User: The target is the lipid A acyltransferase PagP from Laribacter hongkongensis.

Target sequence: GDTVPAVPETPAAPAAPAVQETPASSAAPGFWQRSWDNVETTWRSDRYELYLPAITWHNRAFYDRDKIDEYNEHPWGLGLGRYRYDSDGNWHALYAMFFLDSHDKVEPFAGYAWQKIWRPADDVRLGAGFTVGVTARSDYSYIPFPAILPLVSVEYRRLALQATYIPGGHNNGNVLFGWLRWQL

Starting nanobody: QVQLQESGGGLVQAGGSLRLSCAASGYTFRIWIMGWYRQAPGKEREFVAAISRDGITGYADSVKGRFTISRDNAKNTVYLQMNSLKPEDTAVYYCAARAALLLFGEDYWGQGTQVTVSS

Co-folded model of the target and the binder:
Amino acid sequence: GDTVPAVPETPAAPAAPAVQETPASSAAPGFWQRSWDNVETTWRSDRYELYLPAITWHNRAFYDRDKIDEYNEHPWGLGLGRYRYDSDGNWHALYAMFFLDSHDKVEPFAGYAWQKIWRPADDVRLGAGFTVGVTARSDYSYIPFPAILPLVSVEYRRLALQATYIPGGHNNGNVLFGWLRWQL
Amino acid sequence: QVQLQESGGGLVQAGGSLRLSCAASGYTFRIWIMGWYRQAPGKEREFVAAISRDGITGYADSVKGRFTISRDNAKNTVYLQMNSLKPEDTAVYYCAARAALLLFGEDYWGQGTQVTVSS
């Protein structure tokens, strides 16, 4: 009986252990797993877009006139997002932005967005959906709070005009906020 | 739509303590942040402390270490424990609340409660 001492295996190139044999495919993912998968996929996207605030419009039906005169409706700010279009052609984004609110105070916003996308022409897209995120205001010591806002967009090639409406009460909220997006 | 009622103010000697309460009523399910502001005579209203529904707090530098904010979400009530009070803390204290799910939020204010700290 040979004593062939096995040459120490030279695992010169250990094949990455295939992960394919875990019996992990026994169940379809539920809502929360699909949501997390969408966020993770969007996070790994190598596509970026810039966000440039363009307009804030306070709905005159809910504001006293003297309060309207106090507000800045031409905000400054900047945002950056990672985006993708999924297999159904719908838009997903993870983004962060800051802007001057209607009182010229800095307001950050970060979140996840989704829009159903309609393509009436080759270079034209229309979008409707929502964003879920976290924001903060200086007058509350920048304590973060959650927000869900509707989104609409009109898009041409790399450029999009996107907007939300922020509901509220008297002299508070009820603001149309719009921005430009540019896909890099 | 939301009403805020403060209580607990009064006169106290320097170094003493007071506890303010603010109860919210009405459509309180939307309230995310509650907090306190104060206004001394001849001065602008200033931030004191705030607390979110999930317990994140913020304090003005002038009150850190002396004031503690807390919240009972079941009662929709916020409390401000004020210790080591100074004459500079003399002011009308206002409760404030901000609703969630809005970028600008709806802000609600109470009527105010007087706190006077004698030297």

Reply: All structures and effects on binding here are computed predictions, plausible guesses rather than measurements.

User: Numbering each chain sequentially, would E106H make the binder better?

Reply: Probably not; it looks worse in the prediction. The binder's Glu106, in CDR3, rests against target Gly168. With histidine no reliable pose emerges, so the contacts cannot show why. The starting design remains the incumbent.

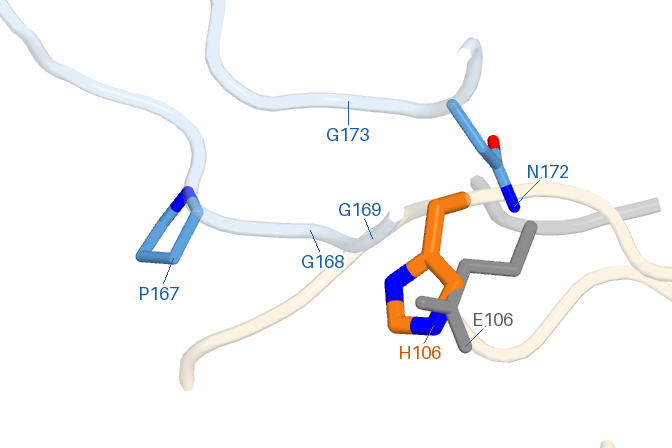
E106H, with the old side chain gray, the new one orange, and target Pro167, Gly168, Gly169 and Asn172 blue. Throughout, dashed lines are the polar contacts of just the one model drawn; only those that persist from model to model count as bonds in the text.

User: Should I expect I33Y to boost binding?

Reply: No, expect a decline. Ile33 in CDR1 nestles against target Tyr140, Ile143 and Phe145, whereas the tyrosine design cannot be placed with confidence. This hydrophobic patch may lack room for a long aromatic side chain.

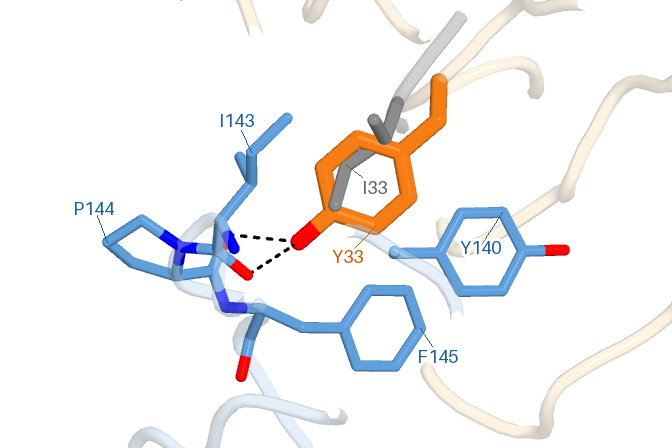
I33Y beside target Tyr140, Ile143, Pro144 and Phe145.

User: Would S52G/T57I/F104G be expected to bind less well than the incumbent?

Reply: No; far better binding is predicted, and this becomes the incumbent. CDR2 positions 52 and 57 only graze target Ile143, before and after. In CDR3, Phe104 lies against target Ile166, while Gly104 just brushes target Pro167, and binder Leu102 gains packing with target Ile148. Glycine may let the loop settle against the target strand, but no substitution can be credited individually.

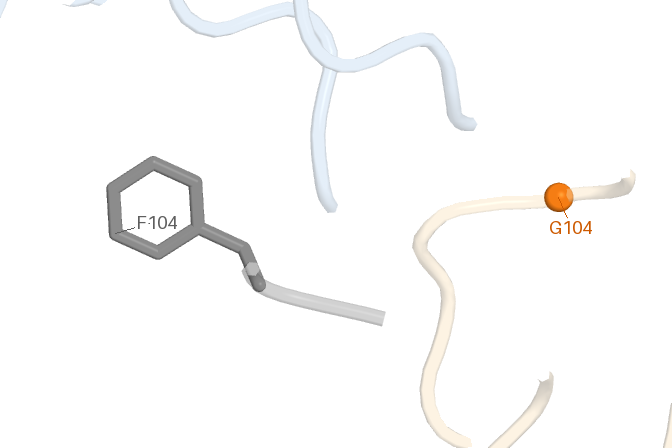
F104G, with the old binder laid onto the new pose and no target residue close enough to draw.

User: Is the binder expected to bind better with I33N/A97Y/L101Y?

Reply: No, it is predicted to be far worse. In the incumbent, Ile33 fills the hydrophobic patch, while in CDR3 Ala97 skims target Tyr140 and Leu101 meets target Ala147 and Leu149. The new design has no dependable pose. Polar asparagine or either bulky tyrosine could be responsible.

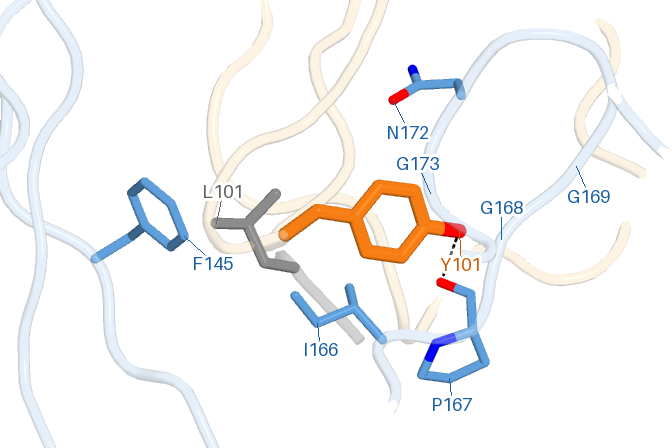
L101Y near target Phe145, Ile166 and Pro167, with the old binder laid onto the new pose.

User: Were the binder to carry W32M/I33V/R98Q, how would it fare?

Reply: Likely far worse than the incumbent, with no convincing pose predicted. Trp32 in CDR1 hydrogen-bonds to the backbone of target Pro144 and covers target Phe145 and Pro146. Binder Ile33 and Arg98 both lean on target Tyr140 and Phe145. Shrinking all three plausibly strips packing from those rings.

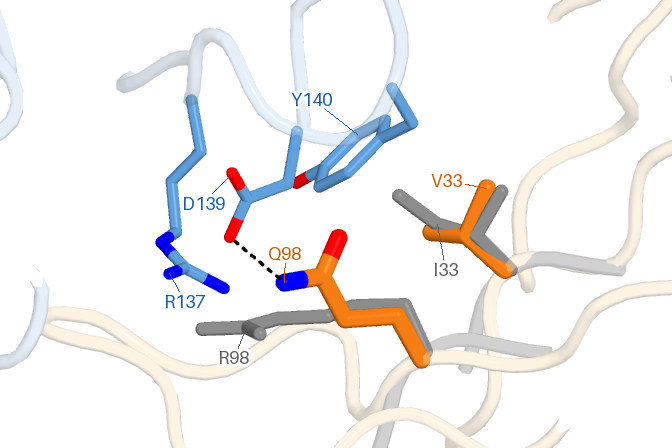
R98Q and I33V near target Arg137, Asp139 and Tyr140, with the old binder laid onto the new pose.

User: Would D107E make the binder better?

Reply: Probably not; predicted binding looks unchanged, so Asp107 stays in CDR3. Either acid sits near the like charge of target Asp139 and makes a backbone hydrogen bond to target Asn172. Glutamate gives up packing against target Tyr140, while binder Leu103 gains a backbone bond with target Ile148 and contact with target Leu149 and Pro150. These changes may cancel.

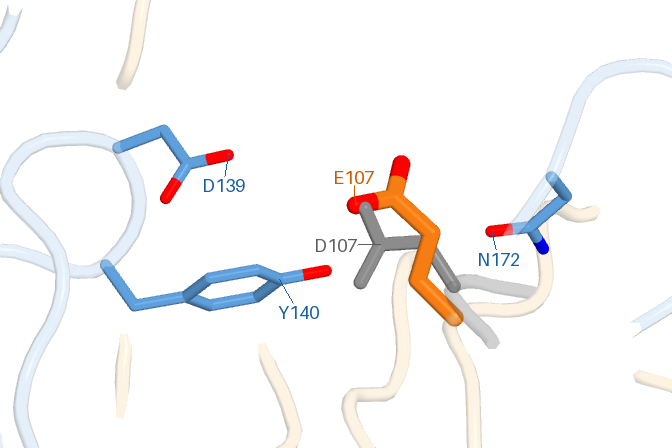
D107E beside target Asp139, Tyr140 and Asn172.

User: Should I expect G52S/L101F/D107I to boost binding?

Reply: No, expect a decline. Binder position 52 still grazes target Ile143, but Phe101 leaves target Ala147 and Leu149 for the target's N-terminal stretch, Glu9 to Ala12. Binder Ile107 sheds the repulsion from target Asp139 but also the bond to target Asn172. Binder Trp32 loses its hydrogen bond, and Leu102 its hold on target Ile148. The new contacts seem a poor exchange.

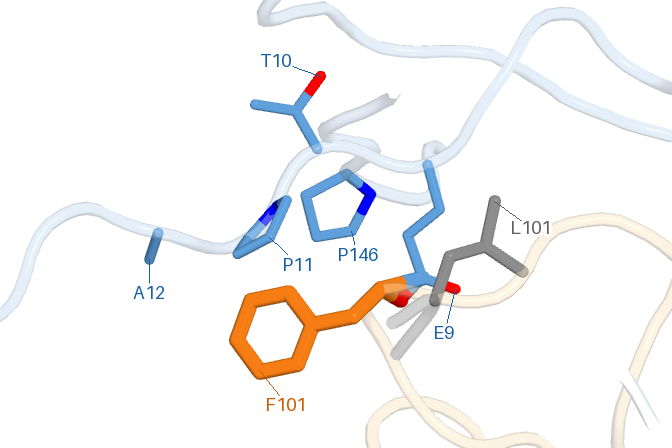
L101F near target Glu9, Thr10, Pro11 and Ala12, with the old binder laid onto the new pose.

User: Would R30S/G52S/D107L be expected to bind less well than the incumbent?

Reply: Yes, weaker binding is predicted, though with some doubt. CDR1 position 30 has no lasting contact either way. The pose shifts, bringing binder Ser52 onto target Phe145, while binder Leu107 only skims the aspartate's former partners. Binder Trp32 loses its grip on target Pro144 to Pro146, which may be the main cost.

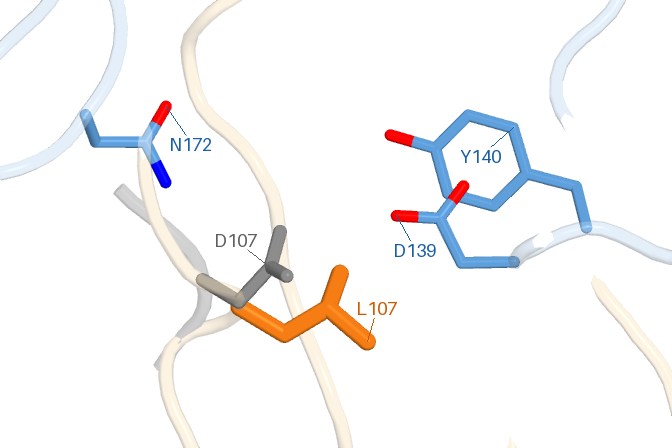
D107L near target Asp139, Tyr140 and Asn172, with the old binder laid onto the new pose.

User: Is the binder predicted to bind better with I33L?

Reply: No, it is modelled as worse. Leucine reaches the same target Tyr140, Ile143 and Phe145, and binder Asp107 gains contact with target Asn172. However, binder Trp32 loses its bond to target Pro144, and binder Glu106 lets go of target Gly168 and Gly169. Hydrophobicity alone seems insufficient here: isoleucine's shape may set how the surrounding interface sits.

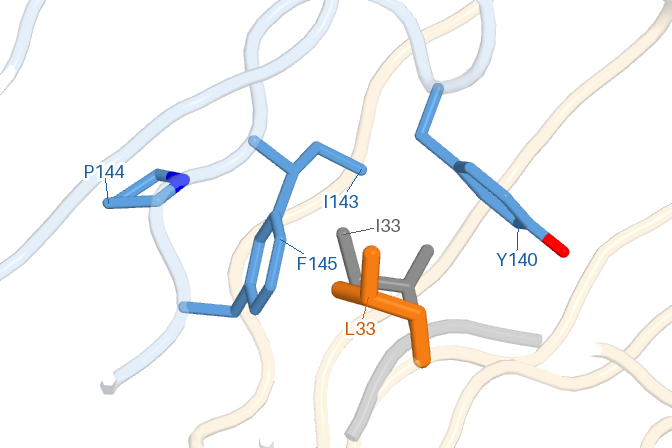
I33L beside target Tyr140, Ile143, Pro144 and Phe145.

User: Were the binder to carry I33W/Y59S/G105L, how would it fare?

Reply: Likely far worse than the incumbent, and the prediction settles on no pose. Tyr59 in CDR2 has no stable target contact to lose. Tryptophan may overfill the space of binder Ile33, and leucine may disturb the backbone hydrogen bond between CDR3's Gly105 and target Pro167. Their effects cannot be separated.

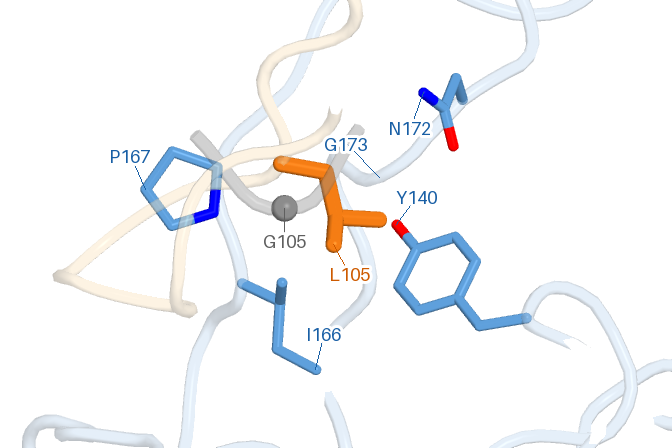
G105L beside target Tyr140, Ile166, Pro167 and Asn172.

User: Would G58Y make the binder better?

Reply: Probably not; predicted binding looks far worse. Gly58 in CDR2 lightly touches target Ser141 and Ile143, and tyrosine leaves no trustworthy pose. A glycine with so little contact may matter because it lets the target's loop come close, where a ring would obstruct it.

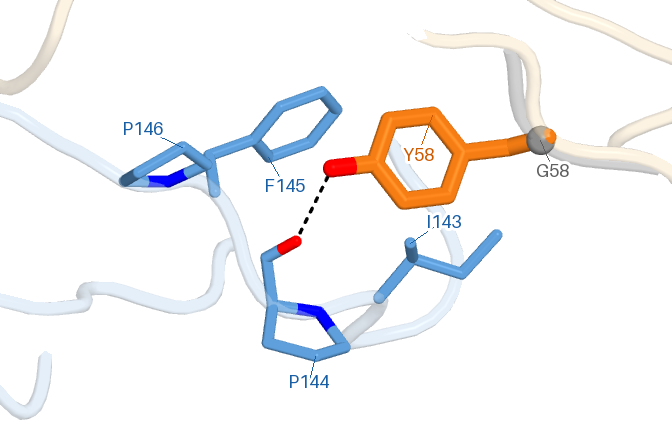
G58Y near target Ile143 to Pro146, with the old binder laid onto the new pose.

User: Should I expect A99Q to boost binding?

Reply: Yes, a boost is predicted, making this the incumbent. Alanine and glutamine alike only brush target Phe145. Farther along CDR3, Leu103 gains a backbone hydrogen bond with target Ile148 and packs against it and Leu149, while binder Glu106 loosens from target Gly168 and Gly169. The benefit may be indirect, through how the loop lies along the strand.

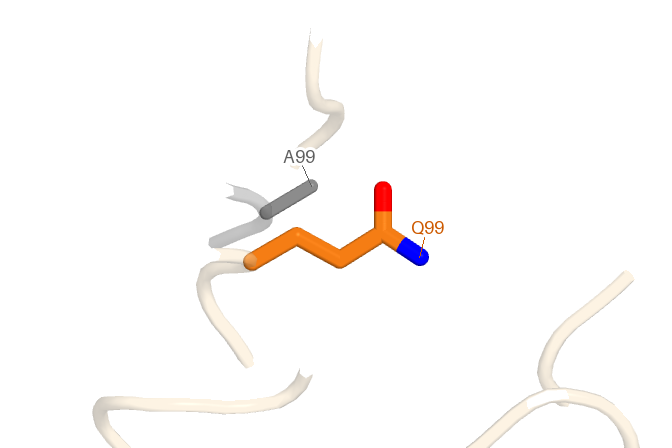
A99Q, with no target residue close enough to draw.

User: Would I33M/A50V/E106T be expected to bind less well than the incumbent?

Reply: Yes, far weaker binding is predicted, in a different pose. Binder Met33 keeps target Tyr140 and Phe145 but loses Ile143. CDR2 position 50 moves from grazing target Ile143 to pressing on those same rings. Binder Thr106 replaces glancing contacts with hydrogen bonds to target Tyr71, Asn171 and Asn172, which apparently cannot make up for the altered fit.

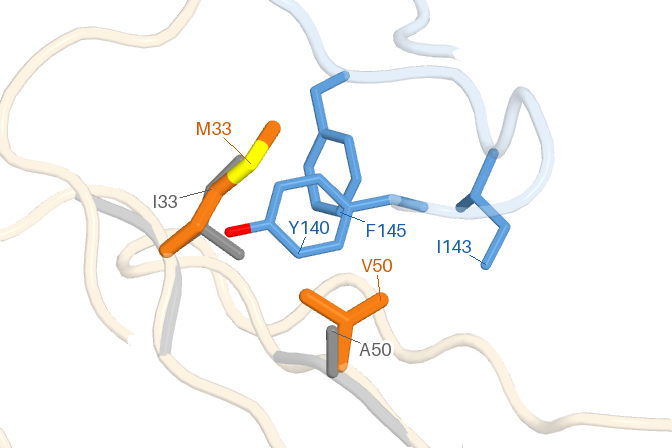
I33M and A50V near target Tyr140, Ile143 and Phe145, with the old binder laid onto the new pose.

User: Is the binder expected to bind better with R98L?

Reply: No, it is predicted to be about the same, so Arg98 stays. Leucine keeps the packing against target Tyr140 and Phe145 and adds target Arg137, suggesting that this CDR3 position needs nonpolar surface more than charge. Meanwhile binder Leu101 loses target Ile166, and binder Leu103 loses its bond and packing with target Ile148, perhaps offsetting any gain.

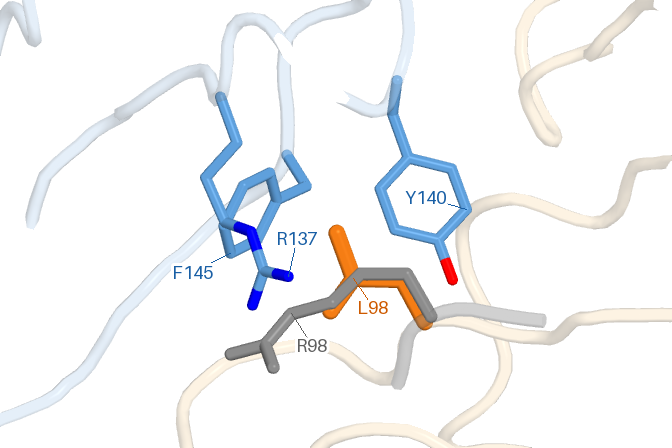
R98L beside target Arg137, Tyr140 and Phe145.

User: Were the binder to carry F29S, how would it fare?

Reply: Likely better, according to the prediction, and it becomes the incumbent. Neither residue at this CDR1 position has a persistent target contact, so the contacts do not explain the gain.

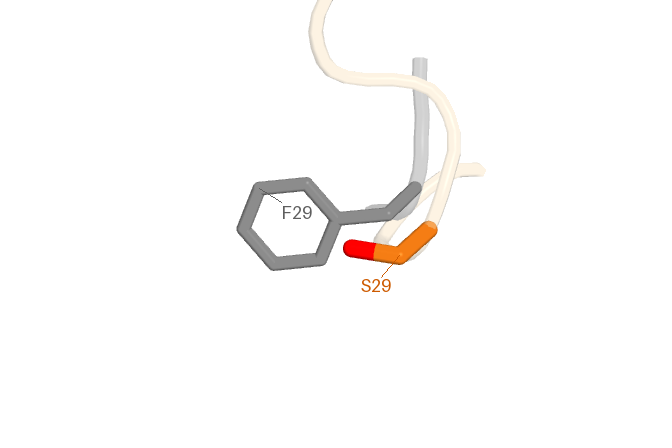
F29S, with no target residue close enough to draw.

User: Would Q99V/L101I/E106N make the binder better?

Reply: Probably not; modelled binding looks worse. Binder positions 99 and 106 remain marginal contacts. Binder Ile101 keeps leucine's backbone bonds with target Pro146 and Ile148 and its packing against Ala147, but trades target Leu149 and Ile166 for Phe145. Binder Leu103 also comes away from target Ile148 and Leu149. Branching next to the backbone at 99 or 101 may reshape the loop, though neither is isolated.

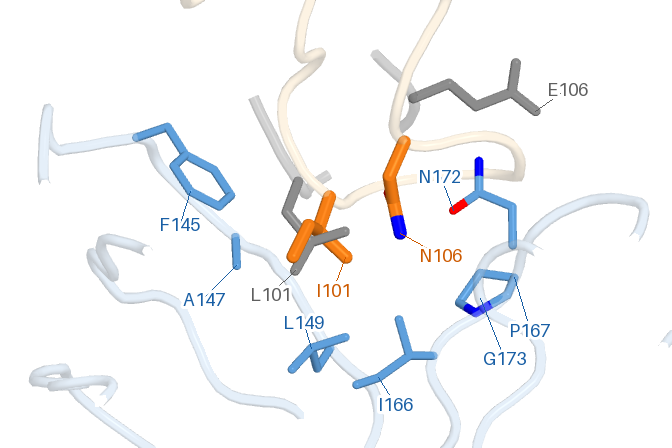
L101I and E106N beside target Phe145, Ala147, Leu149, Ile166 and Asn172.

User: Should I expect A100M to boost binding?

Reply: No, expect a decline. Both residues at this CDR3 position rest on target Pro146. Binder Asp107 also moves away from target Asp139, which should ease repulsion, so the contacts leave the decline unexplained.

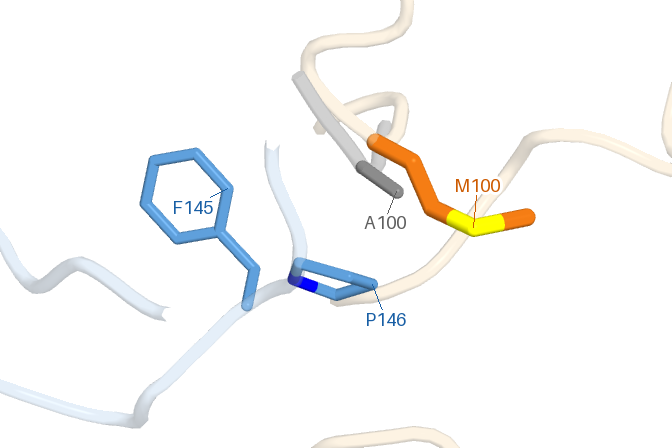
A100M beside target Phe145 and Pro146.

User: Would I33G/G104R/D107L be expected to bind less well than the incumbent?

Reply: Yes, far weaker binding is predicted, without a credible pose. Glycine removes binder Ile33's hydrophobic packing, arginine adds bulk and charge where binder Gly104 skims target Pro167, and leucine cannot make binder Asp107's hydrogen bond to target Tyr140. Any of these could contribute.

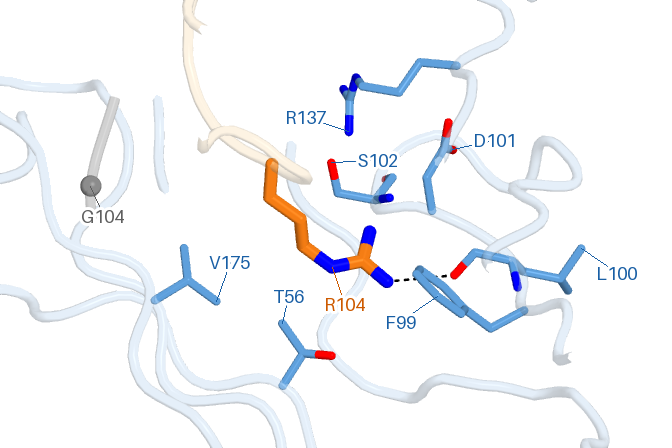
G104R near target Thr56, Phe99, Asp101 and Arg137, with the old binder laid onto the new pose.

User: Which design is best overall?

Reply: The one carrying F29S/S52G/T57I/A99Q/F104G. It is predicted to bind far better than the start, with moderate confidence in its interface.

Final sequence: QVQLQESGGGLVQAGGSLRLSCAASGYTSRIWIMGWYRQAPGKEREFVAAIGRDGIIGYADSVKGRFTISRDNAKNTVYLQMNSLKPEDTAVYYCAARQALLLGGEDYWGQGTQVTVSS

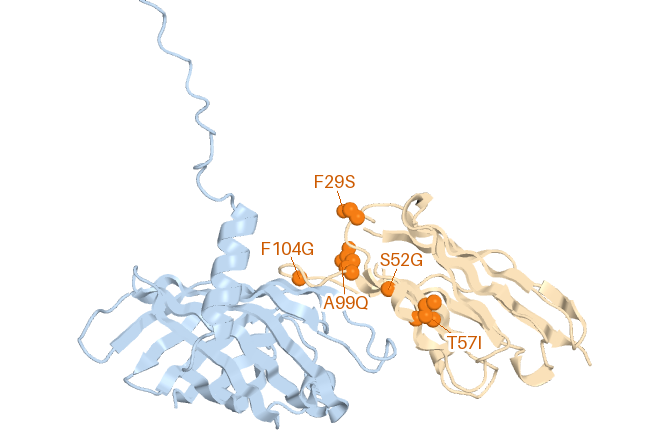
The final complex, with the target pale blue, the binder pale orange and side chains that differ from the start as orange spheres.

User: What does this target want from a binder?

Reply: The predictions favor closely fitted hydrophobic packing from target Tyr140 to Leu149. In CDR1, that means tryptophan at 32, offering a ring and a hydrogen bond, and isoleucine at 33, where even leucine fares worse. Binder Ile56 covers target Ile143 and Pro144, while framework Tyr37 bonds to the backbone of target Asp139 and framework Phe47 meets target Ser141.

In CDR3, they favor arginine or leucine at 98, small alanine at 100, and leucines at 101 to 103, which lie along the target strand and pair with its backbone. Leu103's pairing alone does not decide the outcome, since designs gain or lose it with little change. Either acid is tolerated at binder position 107 despite target Asp139 nearby.

The predictions also favor keeping binder Ser29, Gln99 and the combination of Gly52, Ile57 and Gly104, although these make little or no contact. They disfavor tyrosine at 33 or 58, methionine at 100 and histidine at 106. Designs with a hydrophobic residue at 107 or a replacement for Leu101 also look poorer, though always alongside other substitutions.